Designing a nanobody against an ERCC4 domain-containing protein

The target is an ERCC4 domain-containing protein from the TACK group: MREPLVVEVLADDREESGGVIEELRRLGATVYIRRLELGDYVVSEDVVVERKTANDFIASIIDRRLFEQARSLLRAFERVIMVVEGDLWSALRWRGVTYKHVLGALSSLALMGVSVVPTSGPRETAYLVYNLARKLQVDEGKRVRVSPTKLRMAKGGKTVREAQLNVIASIPGISYELAERILEHFGTPRRFFAAHPHELRKVRGLGEKRVRKIIEVLDTNCRTGGGARADLSDYLGEGSKTNSQ

The starting nanobody, numbered sequentially along its chain: QVQLQESGGGLVQAGGSLRLSCAASGRNVSPFAMGWFRKAPGKEREFVAAIILRYDVTYYADSVKGRFAFSRDNAKNTVYLQMNSLKPEDTAVYYCVATKTWIHLSGGRGEFDYWGQGTQVTVSS

Predicted starting complex, target first:
């Protein structure tokens, strides 16, 4: 039986009096304290946690520093978690900031790719930081999970073969499994797109109905195909109208 | 990828000092951590020391604590290992190592993706 690895966290030295570091150590983490240029807690090579009290969050909206800070964090780290610690909605009552300002800021952070997580105090913040570090450092299989932003930036797959399959599978009615058979049969997407309908029929799973739908997608001229969208919406296997190609 | 070039090895008398250097180069050169392993004849490779570069977090094997120290040139992706009070037991081929991913410094269980060719350190009695 193998002993689990120790969870490690790099913490900014300005966090020493906030209660989070003490609780991280109580949970069993080794905490290294350093002056960090960006962020409050580093939990992997590319994941950072920024801690803001509810009041600090609102103040950063008011003084318009929130998004500049978020952009700086995102330039330095693949994934940014922003903790809003405390009762954000009670804090609104003192600051002349409405729920619309706060939700506007939260929606902007979400669209930038910042994950905002509420906590009630330092103990919960420490558990969140600990749990993030554990998942990223100790996960079985030694694979660090790629951030959602990195996944979105890698559209079309990670290898040439994955990109080829994605192109073929983008046609309605073609599953990934069928796309694999198509790619193996033709060798390249270009050959598949250029194939005569009778050659398409030689692939297992490409029956006459599917071949007609494939040809409709590939051959309908976007300038003269006035009903093309309606035809595409009817691809669920009924309404057998035949279009000569 | 990352390519590592060690230098600074040699022959030294017990009690003496050497400074090893390791320069990282290559495409997308930005290691998260760098460090040193050593291999003595008839022994398994042994972890010596590691540093998380951006944050200056260091870890040393118990056998070298207090005698070995890191320094580095931030602009050049180069680390230095100052080895003082050298003992015959420190005789080994020293390998620079690097990774772009997280390394667990406590417990000395780092997995490093990139390895240098090694430099010989010989400490005579």
């Amino acid at each position: 039986m193998r002993e689990p690895l120790v969870v490690e966290v790099l913490a900014d030295d300005r966090e020493e009096s906030g209660g989070v570091i003490e609780e991280l150590r109580r949970l069993g983490a080794t905490v290294y304290i350093r002056r960090l240029e960006l962020g409050d807690y580093v939990v992997s090579e590319d994941v950072v946690v920024e801690r803001k009290t509810a009041n600090d969050f609102i103040a950063s909206i008011i003084d318009r520093r929130l998004f500049e800070q978020a952009r700086s964090l995102l330039r330095a780290f693949e994934r940014v978690i922003m903790v809003v610690e405390g009762d954000l909605w009670s804090a609104l009552r003192w600051r002349g900031v409405t729920y619309k300002h706060v939700l506007g800021a939260l929606s902007s952070l979400a669209l930038m790719g910042v994950s905002v997580v509420p906590t009630s105090g330092p103990r919960e913040t420490a558990y969140l930081v600990y749990n993030l570090a554990r998942k990223l450092q100790v996960d079985e299989g030694k694979r660090v999970r790629v951030s959602p932003t990195k996944l979105r930036m890698a559209k079309g797959g990670k290898t040439v073969r994955e990109a080829q399959l994605n192109v073929i599978a983008s046609i309605p009615g073609i599953s990934y499994e069928l796309a694999e058979r198509i790619l193996e049969h033709f060798g390249t997407p270009r050959r598949f797109f250029a194939a005569h309908p009778h050659e398409l029929r030689k692939v297992r799973g490409l029956g006459e109905k599917r071949v007609r739908k494939i040809i409709e997608v590939l051959d309908t001229n976007c300038r003269t195909g006035g009903g093309a969208r309606a035809d595409l919406s009817d691809y669920l296997g009924e309404g057998s109208k035949t279009n000569s190609q | 990828q990352v390519q590592l070039q060690e230098s600074g090895g040699g022959l030294v008398q017990a009690g003496g000092s050497l400074r090893l250097s390791c320069a990282a180069s290559g495409r997308n050169v930005s290691p998260f951590a760098m460090g040193w392993f050593r291999k003595a004849p008839g022994k398994e490779r042994e972890f010596v020391a590691a540093i998380i570069l951006r944050y200056d977090v260091t870890y040393y094997a118990d056998s070298v604590k207090g005698r070995f120290a890191f320094s580095r040139d931030n602009a050049k992706n180069t680390v230095y290992l100052q080895m003082n009070s050298l003992k015959p037991e420190d005789t080994a081929v020293y390998y620079c190592v690097a990774t772009k991913t997280w390394i667990h410094l406590s417990g000395g269980r780092g997995e490093f993706d990139y390895w240098g060719q090694g430099t010989q350190v010989t400490v005579s009695s």

Every structure and outcome here is computed, and none comes from measurement.

Problem: How would the nanobody mutations F32->L/S106->R change predicted engagement with the target?

Solution: They weaken it greatly, so the starting design remains the parent, the best so far. In CDR1, F32 rests against target E45; in CDR3, S106 hydrogen-bonds to target E8. Arginine might seem suited to that glutamate, but could be too long here. No reliable pose emerges to check this.

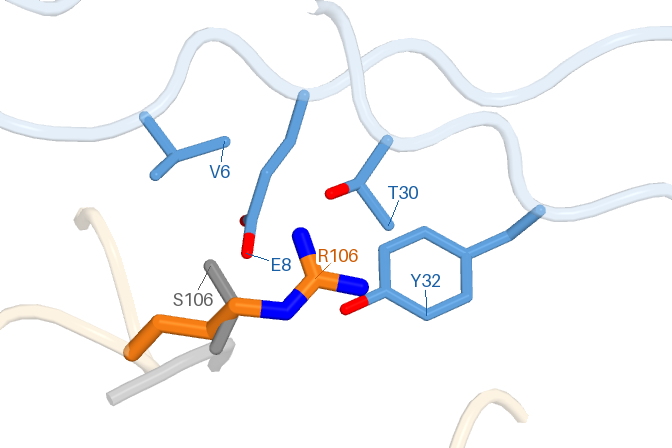
S106->R on the parent's pose near target E8 and T30, with the old side chain gray, the new orange and target residues blue. In every panel, a dashed line is a polar contact in that particular model; the text follows the consensus of the predictions, so the two can differ.

Problem: The R54->N/Y55->P design and the parent are predicted to bind about equally. True or false?

Solution: False; it fares far worse and has no dependable pose. In the parent's CDR2, R54 only grazes the target, while Y55 lies against target L10, L36 and V42 and makes a backbone hydrogen bond to R34. Proline probably sacrifices that hydrophobic cover and may distort the loop.

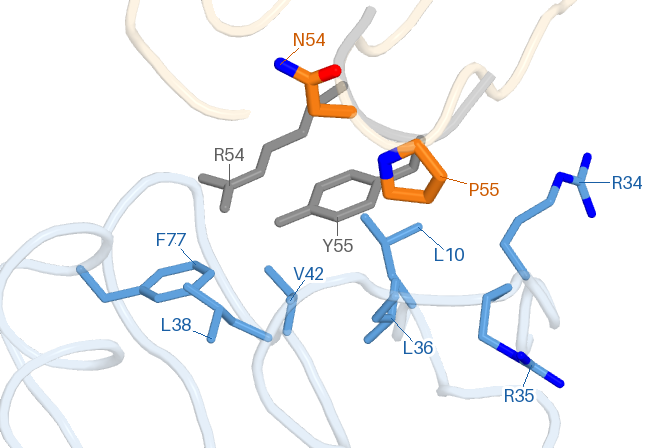
R54->N/Y55->P beside target L10, R34, L36 and V42.

Problem: Going by predicted binding, would I regret ordering V57->I/H104->F/L105->F?

Solution: Probably; predicted binding gets worse. The pose shifts, and CDR2 residue 57 keeps target Y32 but loses R34. In CDR3, residue 104 moves from target L5 and Q137 to E8 and L10, while 105 trades its backbone bond to target E8 for contact with Q137. Binder Y59 gains target E8, apparently too little compensation when binder W102 loses its packing there and F32 and T101 leave target E45.

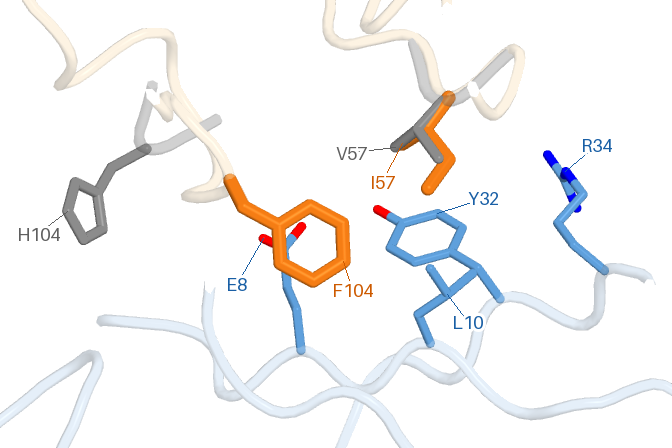
H104->F and V57->I on the new pose, with target E8, L10, Y32 and R34.

Problem: Is I52->M/T99->S bad news for predicted binding?

Solution: No, it is good news, and this design becomes the parent. Neither old residue has a steady target contact, nor does S99 in CDR3. In CDR2, the longer, flexible M52 reaches target L10, and binder W102 gains a hydrogen bond to target E8. Added hydrophobic packing plausibly helps, though neither mutation is tested alone.

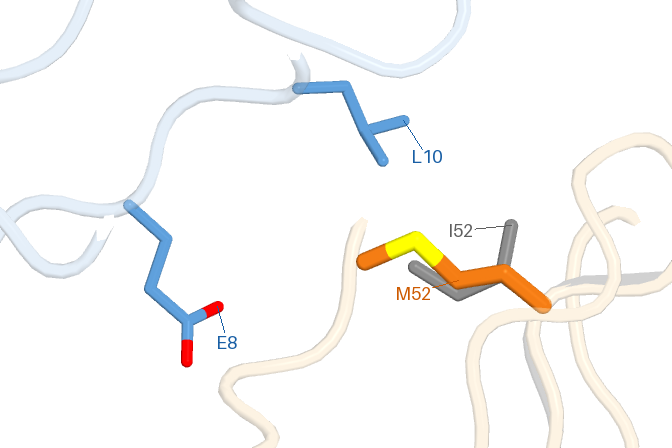
I52->M on the new pose, with target E8 and L10.

Problem: Does V57->L/T58->I/S106->Y lose or gain predicted affinity relative to the parent?

Solution: It loses a great deal, and cannot be placed with confidence. In the parent, V57 touches target L10, Y32 and R34, T58 skims target R34, and S106 bonds to target E8 beside T30. Tyrosine retains a hydroxyl but holds it much farther out, perhaps spoiling that bond.

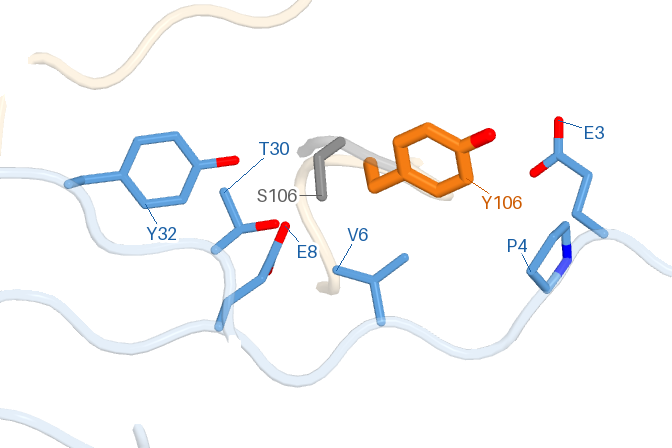
S106->Y near target E8, T30 and Y32.

Problem: How would F32->I/V57->I/W102->F change modelled engagement?

Solution: Engagement falls sharply, leaving no trustworthy pose. The parent's W102, in CDR3, nestles among target E8, L10, V43, S44, E45 and Q137. Phenylalanine is smaller and lacks the ring NH that can bond to target E8. The new isoleucines may also disturb packing at target E45 and Y32.

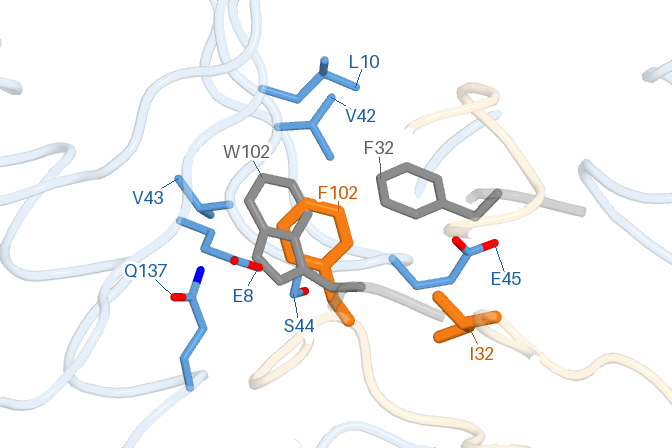
W102->F and F32->I with target E8, L10, E45 and Q137.

Problem: Y55->P/S106->P/G107->R leaves predicted binding about equal to the parent's. True or false?

Solution: False; it is much worse, with no convincing placement. Binder Y55 and S106 make backbone hydrogen bonds to target R34 and E8 respectively, both on strands, while G107 hardly reaches the target. Proline has no backbone NH and restricts the chain, which likely suits such pairing poorly.

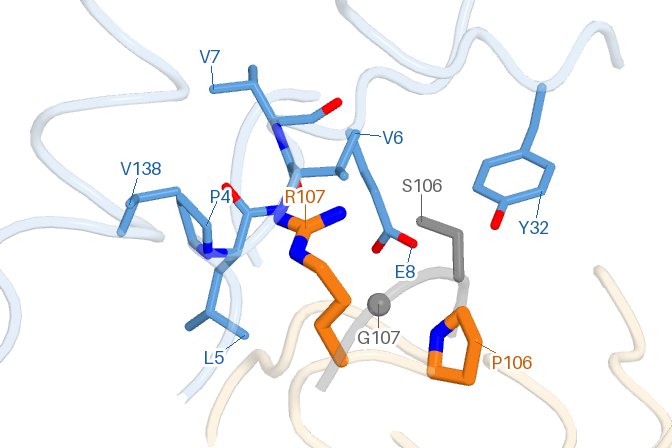
S106->P and G107->R on the parent's pose, near target V6 and E8.

Problem: Would the binding prediction make me regret ordering Y55->V/T58->V?

Solution: Probably; predicted binding declines. The smaller V55 keeps target L10 and finds F77, but gives up L36 and V42. In the shifted pose, binder V58 bonds through the backbone to target R34, and binder R54 forms a salt bridge with target D46. These gains seem insufficient, as binder D56 also loses its bond to target R34, and V57 leaves target Y32.

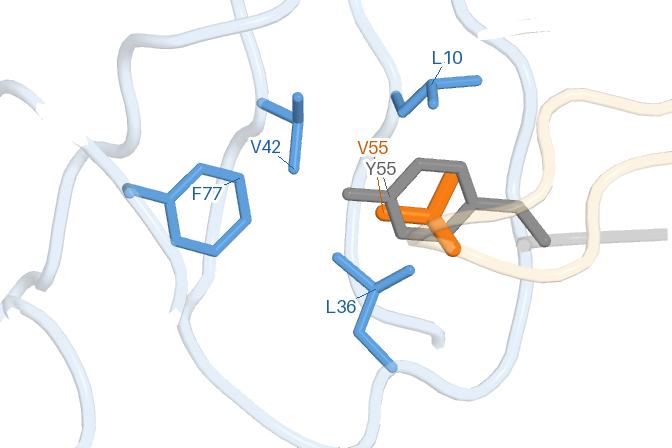
Y55->V among target L10, L36, V42 and F77.

Problem: May I ask whether R54->K/H104->P/G107->S is expected to harm binding?

Solution: No, it is expected to help, and all three mutations pass into the parent. H104 touched target L5 and bonded to the backbone of target V6 and Q137; P104 instead sits against target V6 and E8. S107 also meets target V6, binder W102 adds target V42, and K54 makes no lasting contact. Proline may steady CDR3 in a useful shape, but its contribution is not isolated.

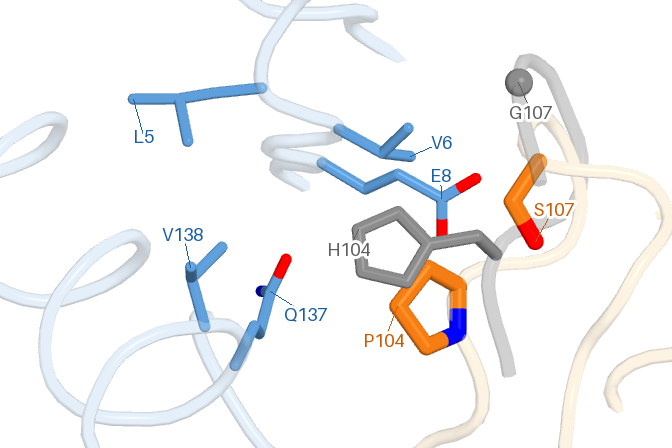
H104->P and G107->S with target L5, V6, E8 and Q137.

Problem: Could you tell me whether F32->Y/D56->N/S106->T loses or gains computed affinity?

Solution: It loses heavily. Y32 of the binder still meets target E45, and T106 keeps both bonds to target E8. However, CDR2 residues 55 and 56 lose their backbone bonds to target R34, binder T101 leaves target E45, and W102 loses its bond to target E8. Conservative mutations can apparently loosen several anchors together.

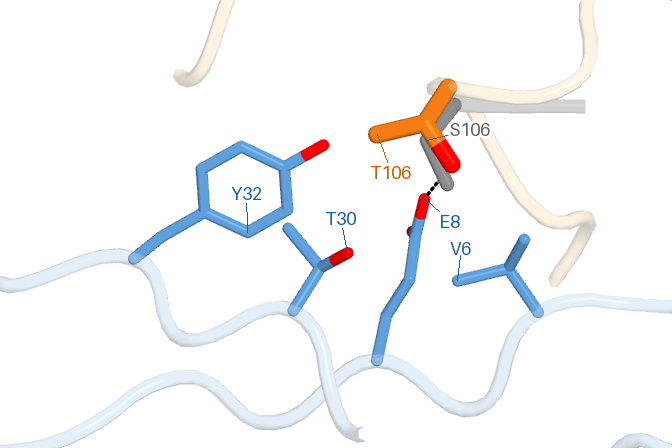
S106->T beside target E8 and T30.

Problem: How would T101->S/W102->L/S106->Q alter predicted engagement?

Solution: It weakens engagement severely, and no pose is credible. In the parent's CDR3, T101 leans on target E45, while W102 and S106 both bond to target E8. Leucine offers neither tryptophan's broad face nor its donor, and glutamine may overreach where serine fits.

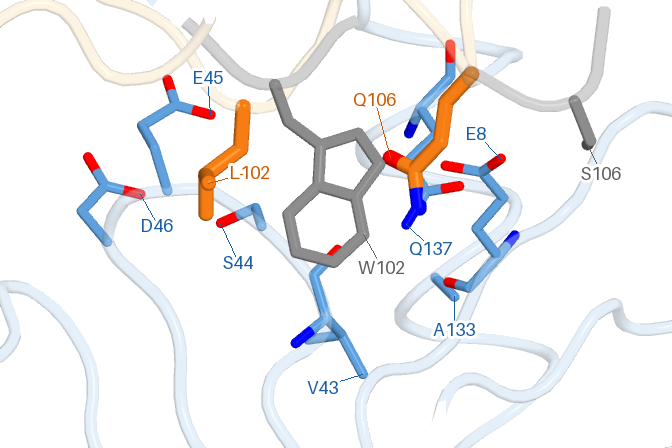
W102->L and S106->Q on the parent's pose, with target E8, E45 and Q137.

Problem: T101->N/P104->Y/S106->G roughly matches the parent in modelled binding. True or false?

Solution: False; it falls far short. The pose moves, N101 nearly loses target E45, and Y104 exchanges target V6 and E8 for Q137. G106 keeps the backbone bond to target E8 but has no hydroxyl for the second bond. Binder S107 also leaves target V6, and a new contact between binder R109 and target L5 seems a poor replacement.

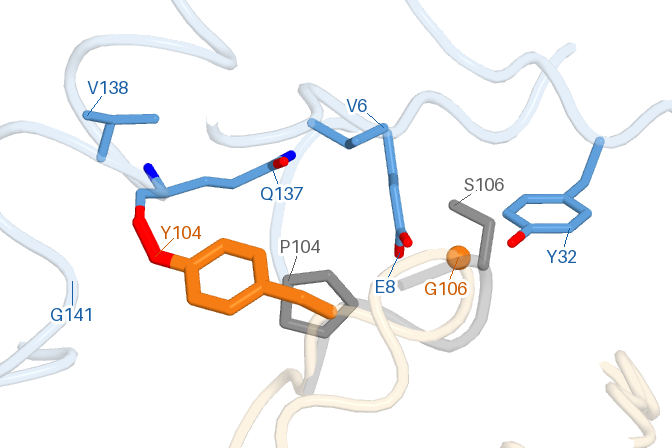
P104->Y and S106->G on the new pose, with target V6, E8 and Q137.

Problem: Is Y55->M/W102->H an order I would regret, judging by predicted binding?

Solution: Probably; the prediction is far worse, with no settled pose. Methionine replaces the ring covering target L10, L36 and V42. Histidine can donate a hydrogen bond, but is probably too small to span target E8, V42 to S44 and Q137 as W102 does.

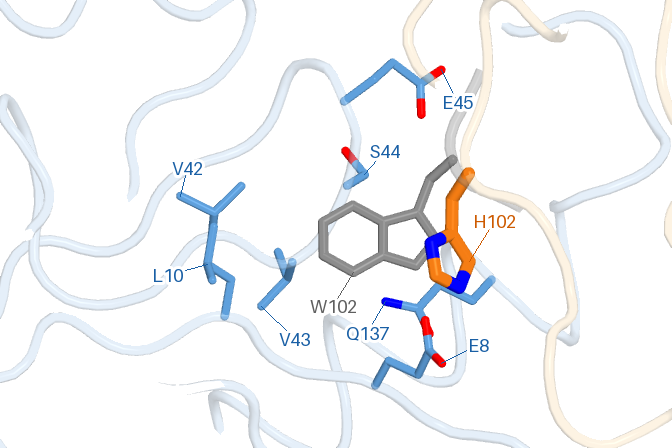
W102->H on the parent's pose, amid target E8, V42, S44 and Q137.

Problem: Does V29->S/L105->F/G108->A spell trouble for computed binding?

Solution: No, it improves, and this design becomes the parent. Residues 29 in CDR1 and 108 in CDR3 have no steady target contact before or after, and residue 105 keeps its backbone bond to target E8. Binder W102 picks up target L10 while S107 loses its packing against target V6. These contacts do not clearly explain the gain.

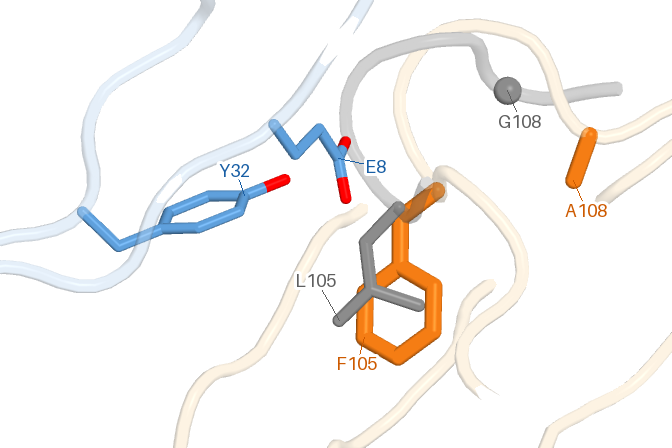
L105->F and G108->A on the new pose, with target E8 and Y32.

Problem: Is W102->Y/S106->G/S107->I predicted to lose or gain affinity against the parent?

Solution: It loses by a wide margin, and its placement is uncertain. S107 only brushes the target, so the likelier causes are the missing S106 hydroxyl at target E8 and a tyrosine that cannot reproduce the shape and bonding geometry of W102.

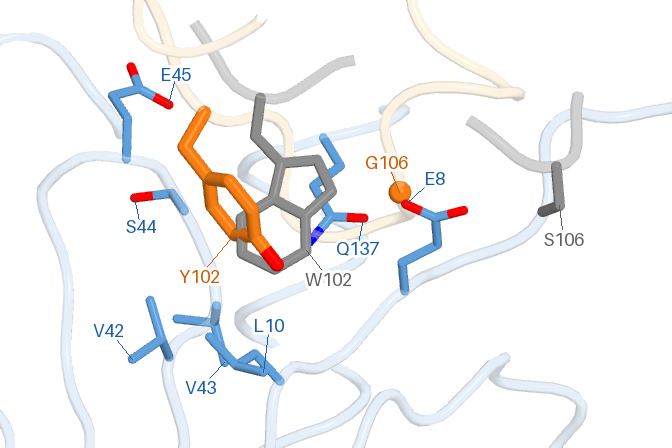
W102->Y and S106->G on the parent's pose, near target E8, L10 and E45.

Problem: How would T101->R/W102->H/R109->H affect expected engagement?

Solution: It drops steeply, with no reliable pose. In the parent's CDR3, T101 touches target E45 and R145, and R109 forms a salt bridge with target E3. R101 could be repelled by target R145, the mostly neutral H109 would likely forfeit the bridge, and H102 shrinks the central ring.

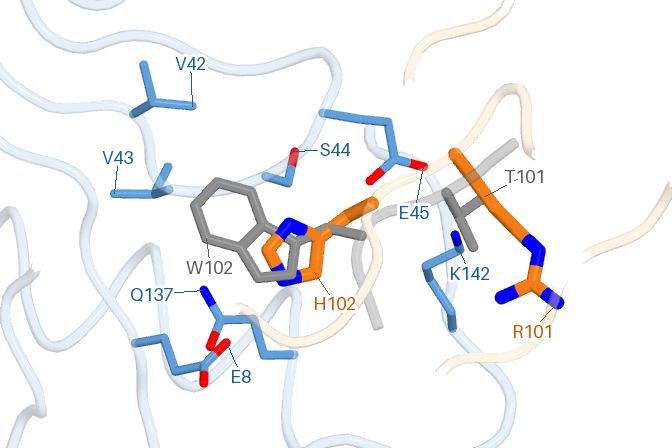
W102->H and T101->R with target E8, E45, Q137 and K142.

The best design carries V29->S/I52->M/R54->K/T99->S/H104->P/L105->F/G107->S/G108->A. It is predicted to bind far better than the start, with moderate confidence in its modelled interface.

Its sequence is: QVQLQESGGGLVQAGGSLRLSCAASGRNSSPFAMGWFRKAPGKEREFVAAIMLKYDVTYYADSVKGRFAFSRDNAKNTVYLQMNSLKPEDTAVYYCVASKTWIPFSSARGEFDYWGQGTQVTVSS

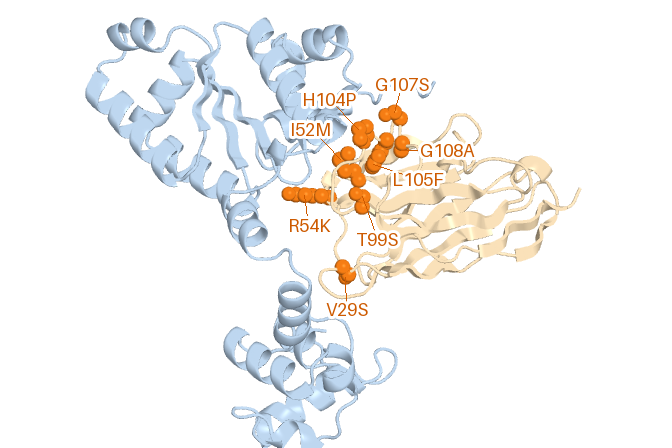
The final complex, with the target pale blue, the binder pale orange and side chains that differ from the start as orange spheres.

The predictions favor a binder anchored by tryptophan at 102, which covers the target strands around L10 and V42 to S44 and bonds to target E8. That glutamate also takes bonds from the binder's backbone at 105 and a small serine at 106. In CDR2 they favor aromatic Y55 and hydrophobic M52 near target L10, compact V57 against target Y32 and R34, and D56 with its backbone bond to target R34. Binder F32 and T101 flank target E45, and positively charged R109 pairs with target E3.

They disfavor designs that shrink W102 or Y55, replace S106, or put proline at 55 or 106, although proline is accommodated at 104. Since mutations always come in groups, these preferences are inferences. The predicted gains come from changes around the anchors that leave the anchoring side chains intact.